The starting design is a 66-residue, three-helix minibinder against a putative alkaline phosphatase synthesis transcriptional regulatory protein. All structures and outcomes here are computed rather than measured, and real binding may differ.

Target: MSELQKIVLAEDNSLLSSLLKFRLEKEGYKLLIADNGKKAIELIEEHKPELILTDIMMPFISGLEVISHVRYKLNMLTPIIVFSAAGQEEIVLKAFNLGATDFMSKPFSPNELVIRIKRLLR

Starting design: MTLAEVRAELKEVAEEVHKIQGPRVTDKQLDEYADDMMDSGKSSEELKEFLRKLRREAIAKAKAAQ

Computed backbone of the complex, before any changes:
């Protein structure tokens, strides 16, 4: 039963998501990319990932709605890291109140992200 | 491919995307990604194919968002 741990990434910037996919797959994870919150919820429901990475500001369905759905509709305890822009402290507080596990400010180092992921997934 | 070639390719793609959508990844972060690519064990041909796909997809997505 040696399967790669799955990570769902909700990020609408395809340059960033493609670069993260390369790096995180190099680290041994399976990365599933959604470019909006609705697709992210679909991937989470279908694949039951071990970690969720979500931008807080996305078109249509925000990262806050993704967190809320995971915690209160799906009743999942899956770790969630939220990506935020500078000056979004109030939205970050809302994300934590909804059940986010951690956050990182954009722009962030891929090396730092990997360290946080490994700490959450061992 | 050399590290310098990978860095130049990533910088070109990022500049094209940033013209359309604004800056999303810094030059420092692009250097970090390039270092990871060179340390990945992938062949030069595999890296070239990844970078071609990256350019194609990132630019197409950025234009579609306009």
């Amino acid at each position: 039963m040696s399967e790669l741990q799955k990570i769902v990434l909700a990020e609408d910037n395809s340059l960033l998501s493609s670069l993260l996919k390369f790096r995180l797959e190099k680290e041994g994870y399976k990365l599933l990319i959604a470019d909006n919150g609705k697709k992210a919820i679909e991937l989470i429901e279908e694949h039951k990932p071990e970690l969720i990475l979500t931008d807080i500001m996305m078109p249509f369905i925000s990262g806050l709605e993704v967190i809320s759905h995971v915690r209160y509709k799906l009743n999942m305890l899956t770790p969630i890291i939220v990506f935020s822009a500078a000056g979004q402290e109030e939205i970050v507080l809302k994300a934590f109140n909804l059940g986010a596990t951690d956050f990182m400010s954009k722009p962030f180092s891929p090396n730092e992200l990997v360290i946080r992921i490994k700490r959450l997934l061992r | 491919m050399t590290l310098a070639e990978v860095r130049a390719e990533l910088k070109e793609v990022a500049e094209e995307v940033h013209k359309i959508q604004g800056p999303r990844v810094t030059d420092k972060q692009l250097d970090e990604y390039a270092d990871d690519m060179m340390d990945s064990g992938k062949s030069s041909e595999e890296l070239k194919e990844f970078l071609r796909k990256l350019r194609r997809e990132a630019i197409a997505k950025a234009k579609a968002a306009q």

The binder covers a hydrophobic stretch of target helix. Its V17, V25, L54 and A58 meet target L15, its Y33 lies against target L19, L20 and P110, and its M37, S40, K42, L47 and F50 surround target F22. At one edge, binder D36 and D39 pair with target K26, and D36 also with R23. At another, binder Q29 and E32 hydrogen-bond to the target's P107–S109 loop. Each mutant is built on the incumbent, the best design so far.

## Mutant 1

Predicted affinity after L10F, R24Q and Y33R stands far below that of the starting design. Binder R33 keeps target L19 and reaches F22 but gives up L20 and P110, and its charge probably suits this greasy surface poorly. Binder Q24 trades target N13 for a hydrogen bond to K106, while F10 still only grazes L19. The binder shifts, and its Q29 loses target F108.

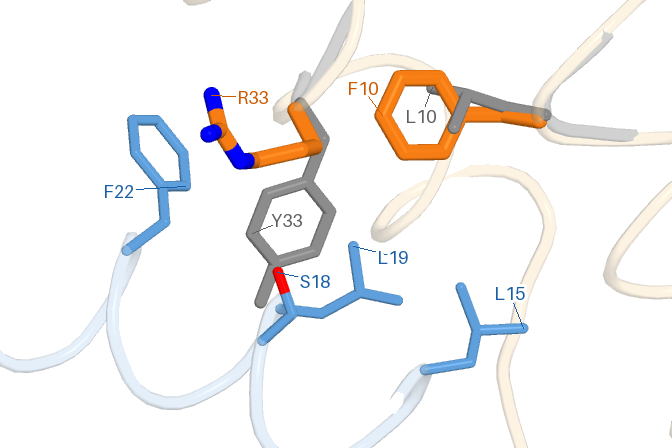
Y33R and L10F near target L15, L19 and F22, with the old binder laid onto the new pose, old side chains gray, new ones orange and target residues blue. Here and below, any dashes link polar atoms that lie close in one sampled model; the discussion ignores those that don't recur across predictions.

## Mutant 2

If L10V, Q29F and K61Q are introduced, binding is expected to weaken sharply. Binder F29 adds packing on target L16 but cannot make glutamine's hydrogen bonds to the P107 and F108 backbone. Binder Q61 loses the salt bridge to target D35, and V10 has no lasting contact. The lost polar bonds may outweigh the new packing.

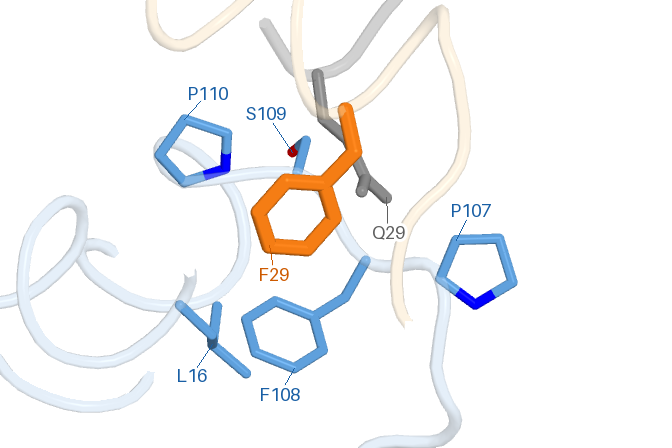
Q29F beside target L16, P107 and F108.

## Mutant 3

In the computed screen, E32D with F50Y is predicted to weaken binding. The shorter binder D32 still touches target P110 but no longer hydrogen-bonds to S109, plausibly for lack of reach. Binder Y50 rests on target F22 as phenylalanine did, gaining no partner for its hydroxyl.

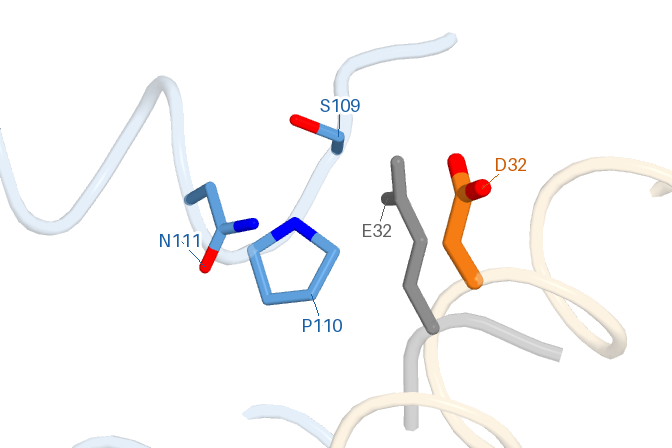
E32D beside target S109 and P110.

## Mutant 4

The predicted binding call for A14E, D39E and F50M is a large loss. Binder E39, though still acidic, drops the salt bridge to target K26. Binder E14 presses on target L15, setting a charge against a hydrophobic side chain. Binder M50 keeps target F22, but L47 lets go of it. Any of these could contribute.

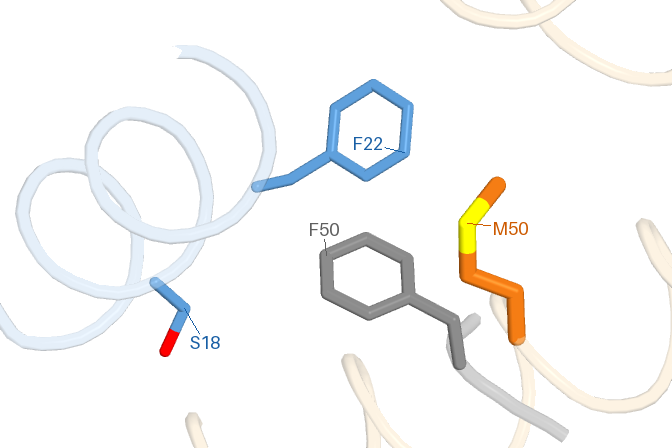
F50M beside target S18 and F22.

## Mutant 5

By the model's reckoning, the R24F, L30F and A58M variant is a much weaker binder than the incumbent. It has no reliable placement, so new contacts cannot be read. Binder R24 lay against target N13, L30 grazed L19 and A58 touched L15. Bulkier hydrophobic groups at binder positions 30 and 58 may crowd the fit.

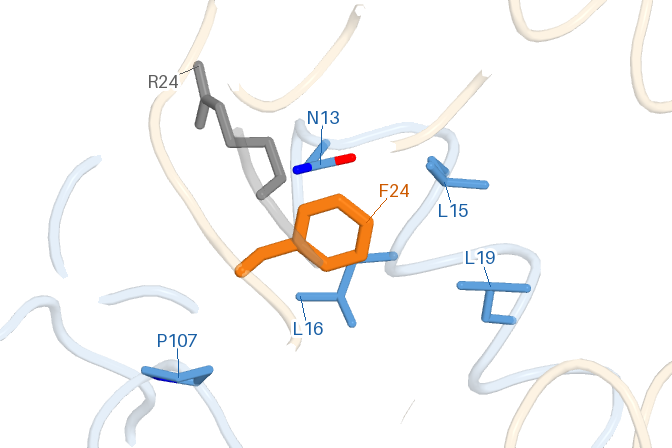
R24F near target N13, L15 and L16.

## Mutant 6

The binder receives L10G, E32Q and D39T. The predicted outcome is a steep decline, with no dependable docked structure. The edits remove the acids that bonded to target S109 and K26. Glycine at binder position 10, formerly a marginal contact, may also destabilize the first helix.

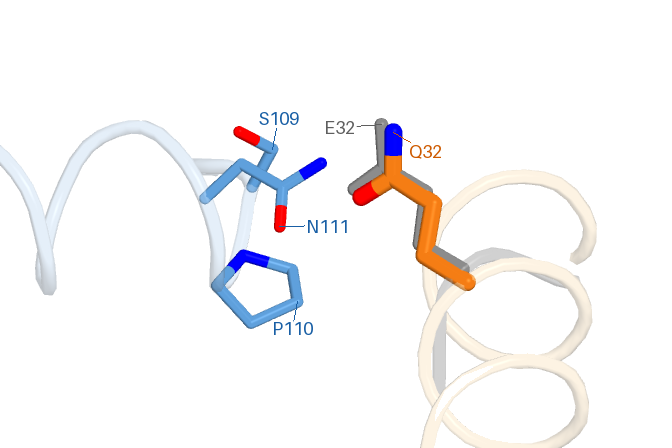
E32Q near target S109 and P110.

## Mutant 7

Modelled affinity after A14P, Q29F and Y33Q falls far short of the incumbent's, and the placement is uncertain. The binder gives up Q29's hydrogen bonds to the target loop and Y33's ring over target L19, L20 and P110. Proline within its first helix is a further likely liability.

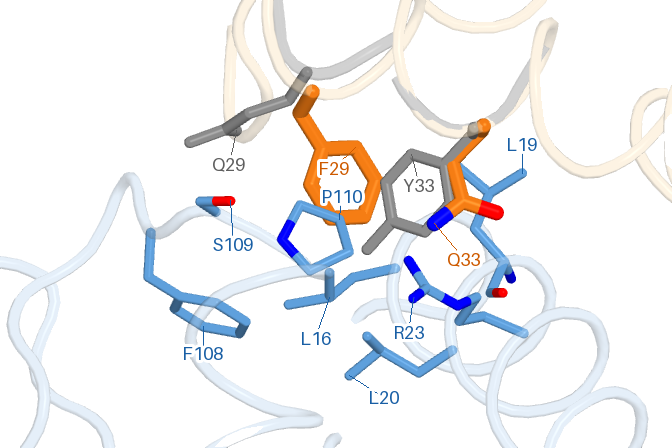
Q29F and Y33Q near target L19, F108 and P110.

## Mutant 8

With E32R, M37Q and L54D introduced, binding is expected to weaken greatly. No trustworthy complex emerges. Hydrophobic binder residues that covered target F22 and L15 turn polar or charged, probably making them costly to bury, and the acid facing target S109 becomes a base.

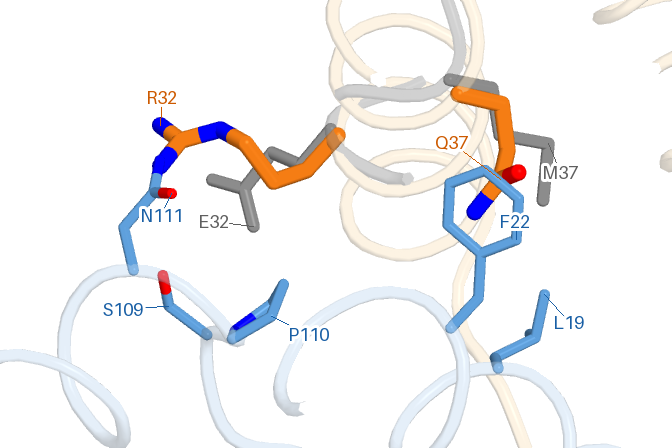
E32R and M37Q near target F22, S109 and P110, with the variant laid onto the earlier design's pose.

## Mutant 9

The screen predicts that Y33L with L54A weakens binding. Binder L33 holds target L19 and P110 but not L20. Binder A54 leaves target L15 and only brushes S18. With both side chains smaller, the hydrophobic patch is probably less well covered.

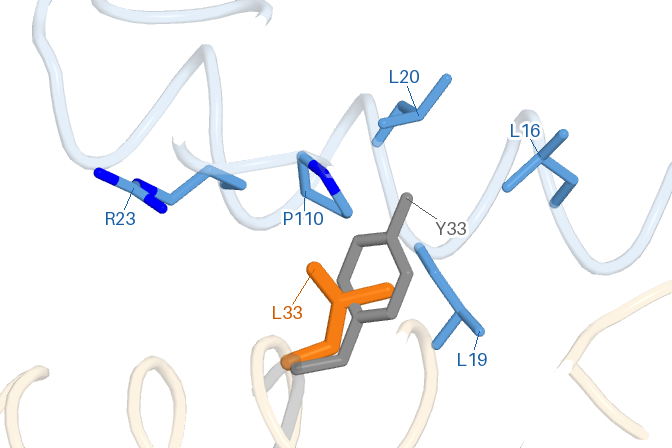
Y33L beside target L19, L20 and P110.

## Mutant 10

For V17I and Y33L, the predicted binding call is a gain. Binder I17 stays on target L15 with an extra methyl group. Binder L33 now lies across target S18, L19 and F22, while Q29 gains L19 and L54 gains S14, although E32 loses its bond to S109. Y33L also appears in mutant 9, so its company seems to matter: here L54 is intact and position 17 is larger. Both edits carry forward.

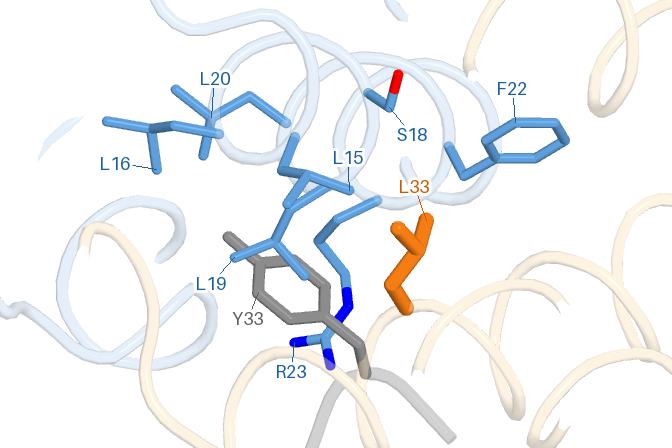
Y33L beside target S18, L19 and F22.

## Mutant 11

The model rates the D36V and K61Y variant a far weaker binder than the incumbent and cannot place it with confidence. Valine cannot reproduce binder D36's salt bridges to target R23 and K26, nor tyrosine binder K61's bridge to target D35. Losing charge pairs at both ends is a plausible cause.

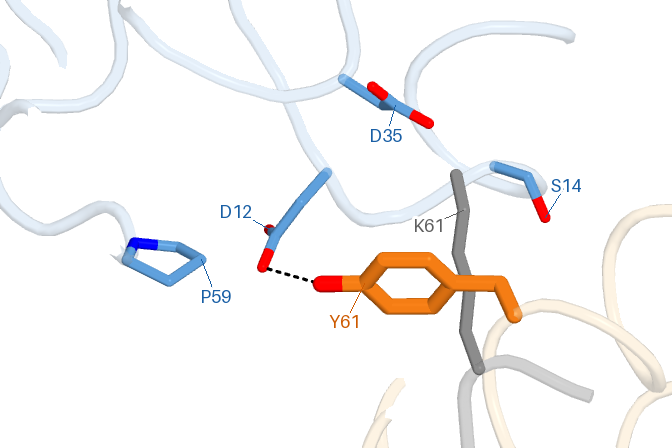
K61Y near target S14 and D35.

## Mutant 12

The next edits are Q29Y, E32A and L54K. The computed outcome is a severe decline, without a credible binding position. Binder Q29 had bonded to the target F108 backbone, E32 had rested on P110, and L54 on S14 and L15. Lysine may fit poorly beside that target leucine.

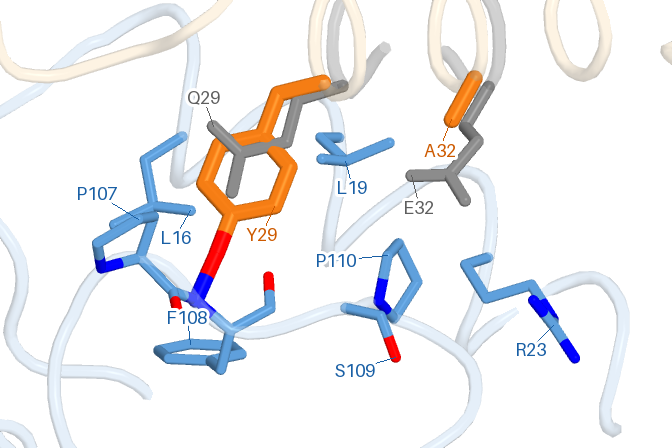
Q29Y and E32A near target L19, F108 and P110.

## Mutant 13

Predicted affinity after P23K, D27Q and D36E stands above the incumbent's. Where proline had no stable contact, binder K23 reaches target N13 and forms a salt bridge with D12. The longer binder E36 bridges target K26 and adds packing on F22, touching R23 without the former charge pair. Binder Q27 stays off the target. The new contacts may explain the gain, though no edit is isolated. All three are kept.

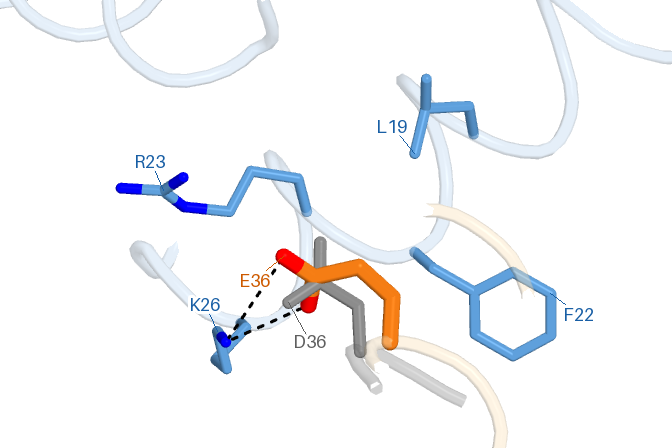
D36E beside target F22, R23 and K26.

## Mutant 14

If R24K and L33K go in, binding is expected to drop steeply, and the docking becomes unreliable. Binder R24 bonded to target N13 through its backbone, which lysine shares. The likelier cause is binder K33, which puts a charge where leucine covered target S18, L19 and F22.

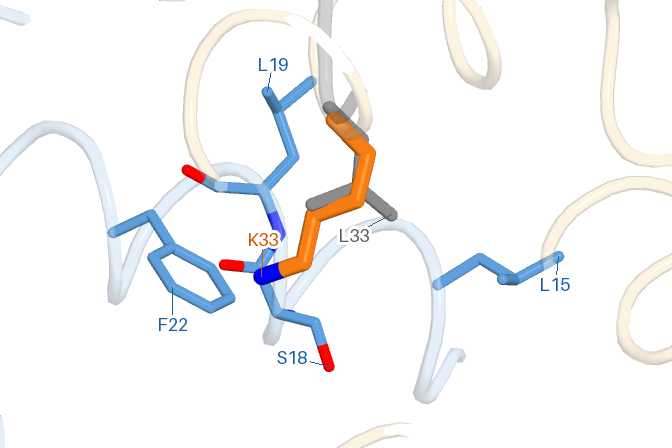
L33K near target S18, L19 and F22, with the variant laid onto the earlier design's pose.

## Mutant 15

In the screen, E32L with S40L is predicted to weaken binding. Binder L32 moves from target L19 and P110 to P107 and F108, and L40 leaves target F22 for R23 and K26. The whole binder shifts, and its V25 loses target L15 and L16. The added hydrophobic groups seem to displace existing packing.

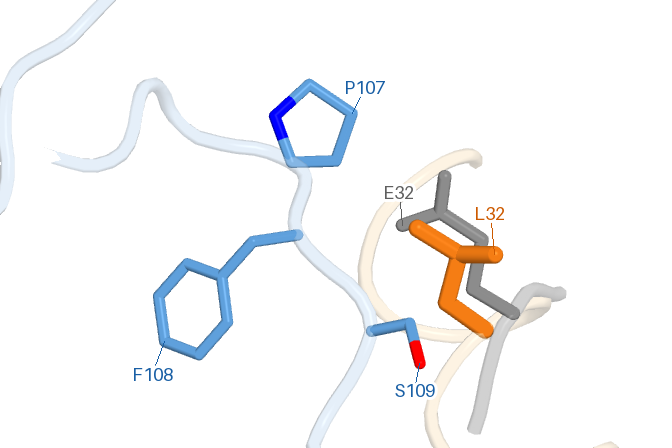
E32L beside target P107 and F108, with the old binder laid onto the new pose.

## Mutant 16

The computed call for V6K, H18N and F50H is a gain in binding. Binder H50 keeps a ring on target F22 and hydrogen-bonds to S18, apparently suiting this half-polar spot. Binder N18 newly touches target L15, while K6 stays clear of the target. Binder R24 takes over the target D12 salt bridge from K23, though it sits near the like-charged target K106. The edits share the credit and are all retained.

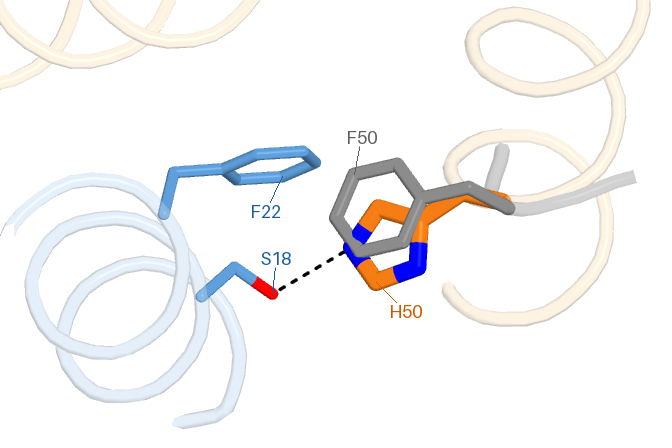
F50H beside target S18 and F22.

## Mutant 17

By the model's estimate, the E36H, S40D and L47Y variant binds far more weakly than the incumbent, and its position is unresolved. Binder E36 was bridging both target R23 and K26, a job histidine is unlikely to do. The other edits bring a charge and a bulkier ring to binder positions lining target F22.

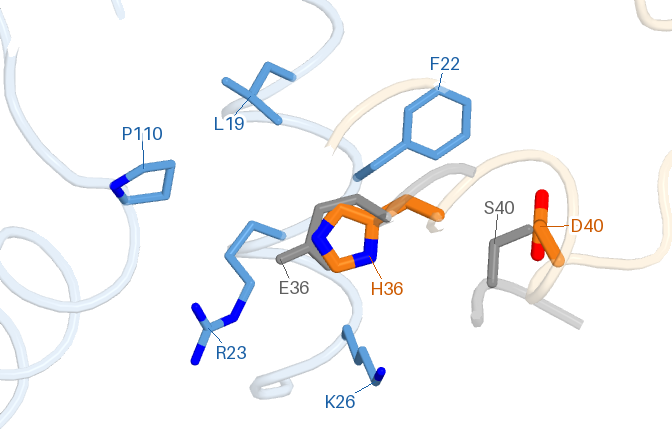
E36H and S40D near target F22, R23 and K26.

## What the target wants

The best design is mutant 16, carrying V6K, V17I, H18N, P23K, D27Q, Y33L, D36E and F50H. It is predicted to bind far better than the start, with a confidently modelled interface.

Final design: MTLAEKRAELKEVAEEINKIQGKRVTQKQLDELADEMMDSGKSSEELKEHLRKLRREAIAKAKAAQ

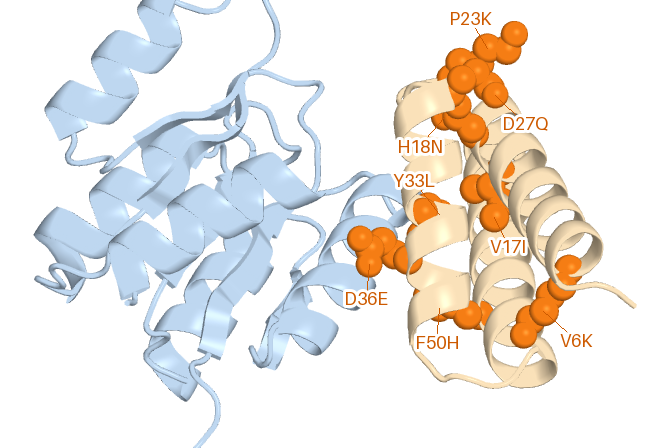
The final complex, with the target pale blue, the binder pale orange and side chains that differ from the start as orange spheres.

Because edits always come in groups, preferences at single positions are inferences. The predictions favor hydrophobic cover for target L15, L19 and F22, supplied by binder I17, V25, L33, M37 and L47, with L54 kept alongside. At binder position 50 they favor a ring that packs on target F22 while hydrogen-bonding to S18.

Around this core, they favor acids at binder positions 36 and 39 facing target R23 and K26, a basic residue in the binder loop near target D12, and glutamate at binder position 32 beside target S109 and P110.

They disfavor charged or polar side chains at binder positions 33 and 54, aromatics at 29, a bulky or acidic residue at 40, glycine or proline within the first helix, and trading the rim's salt bridges for hydrophobic bulk.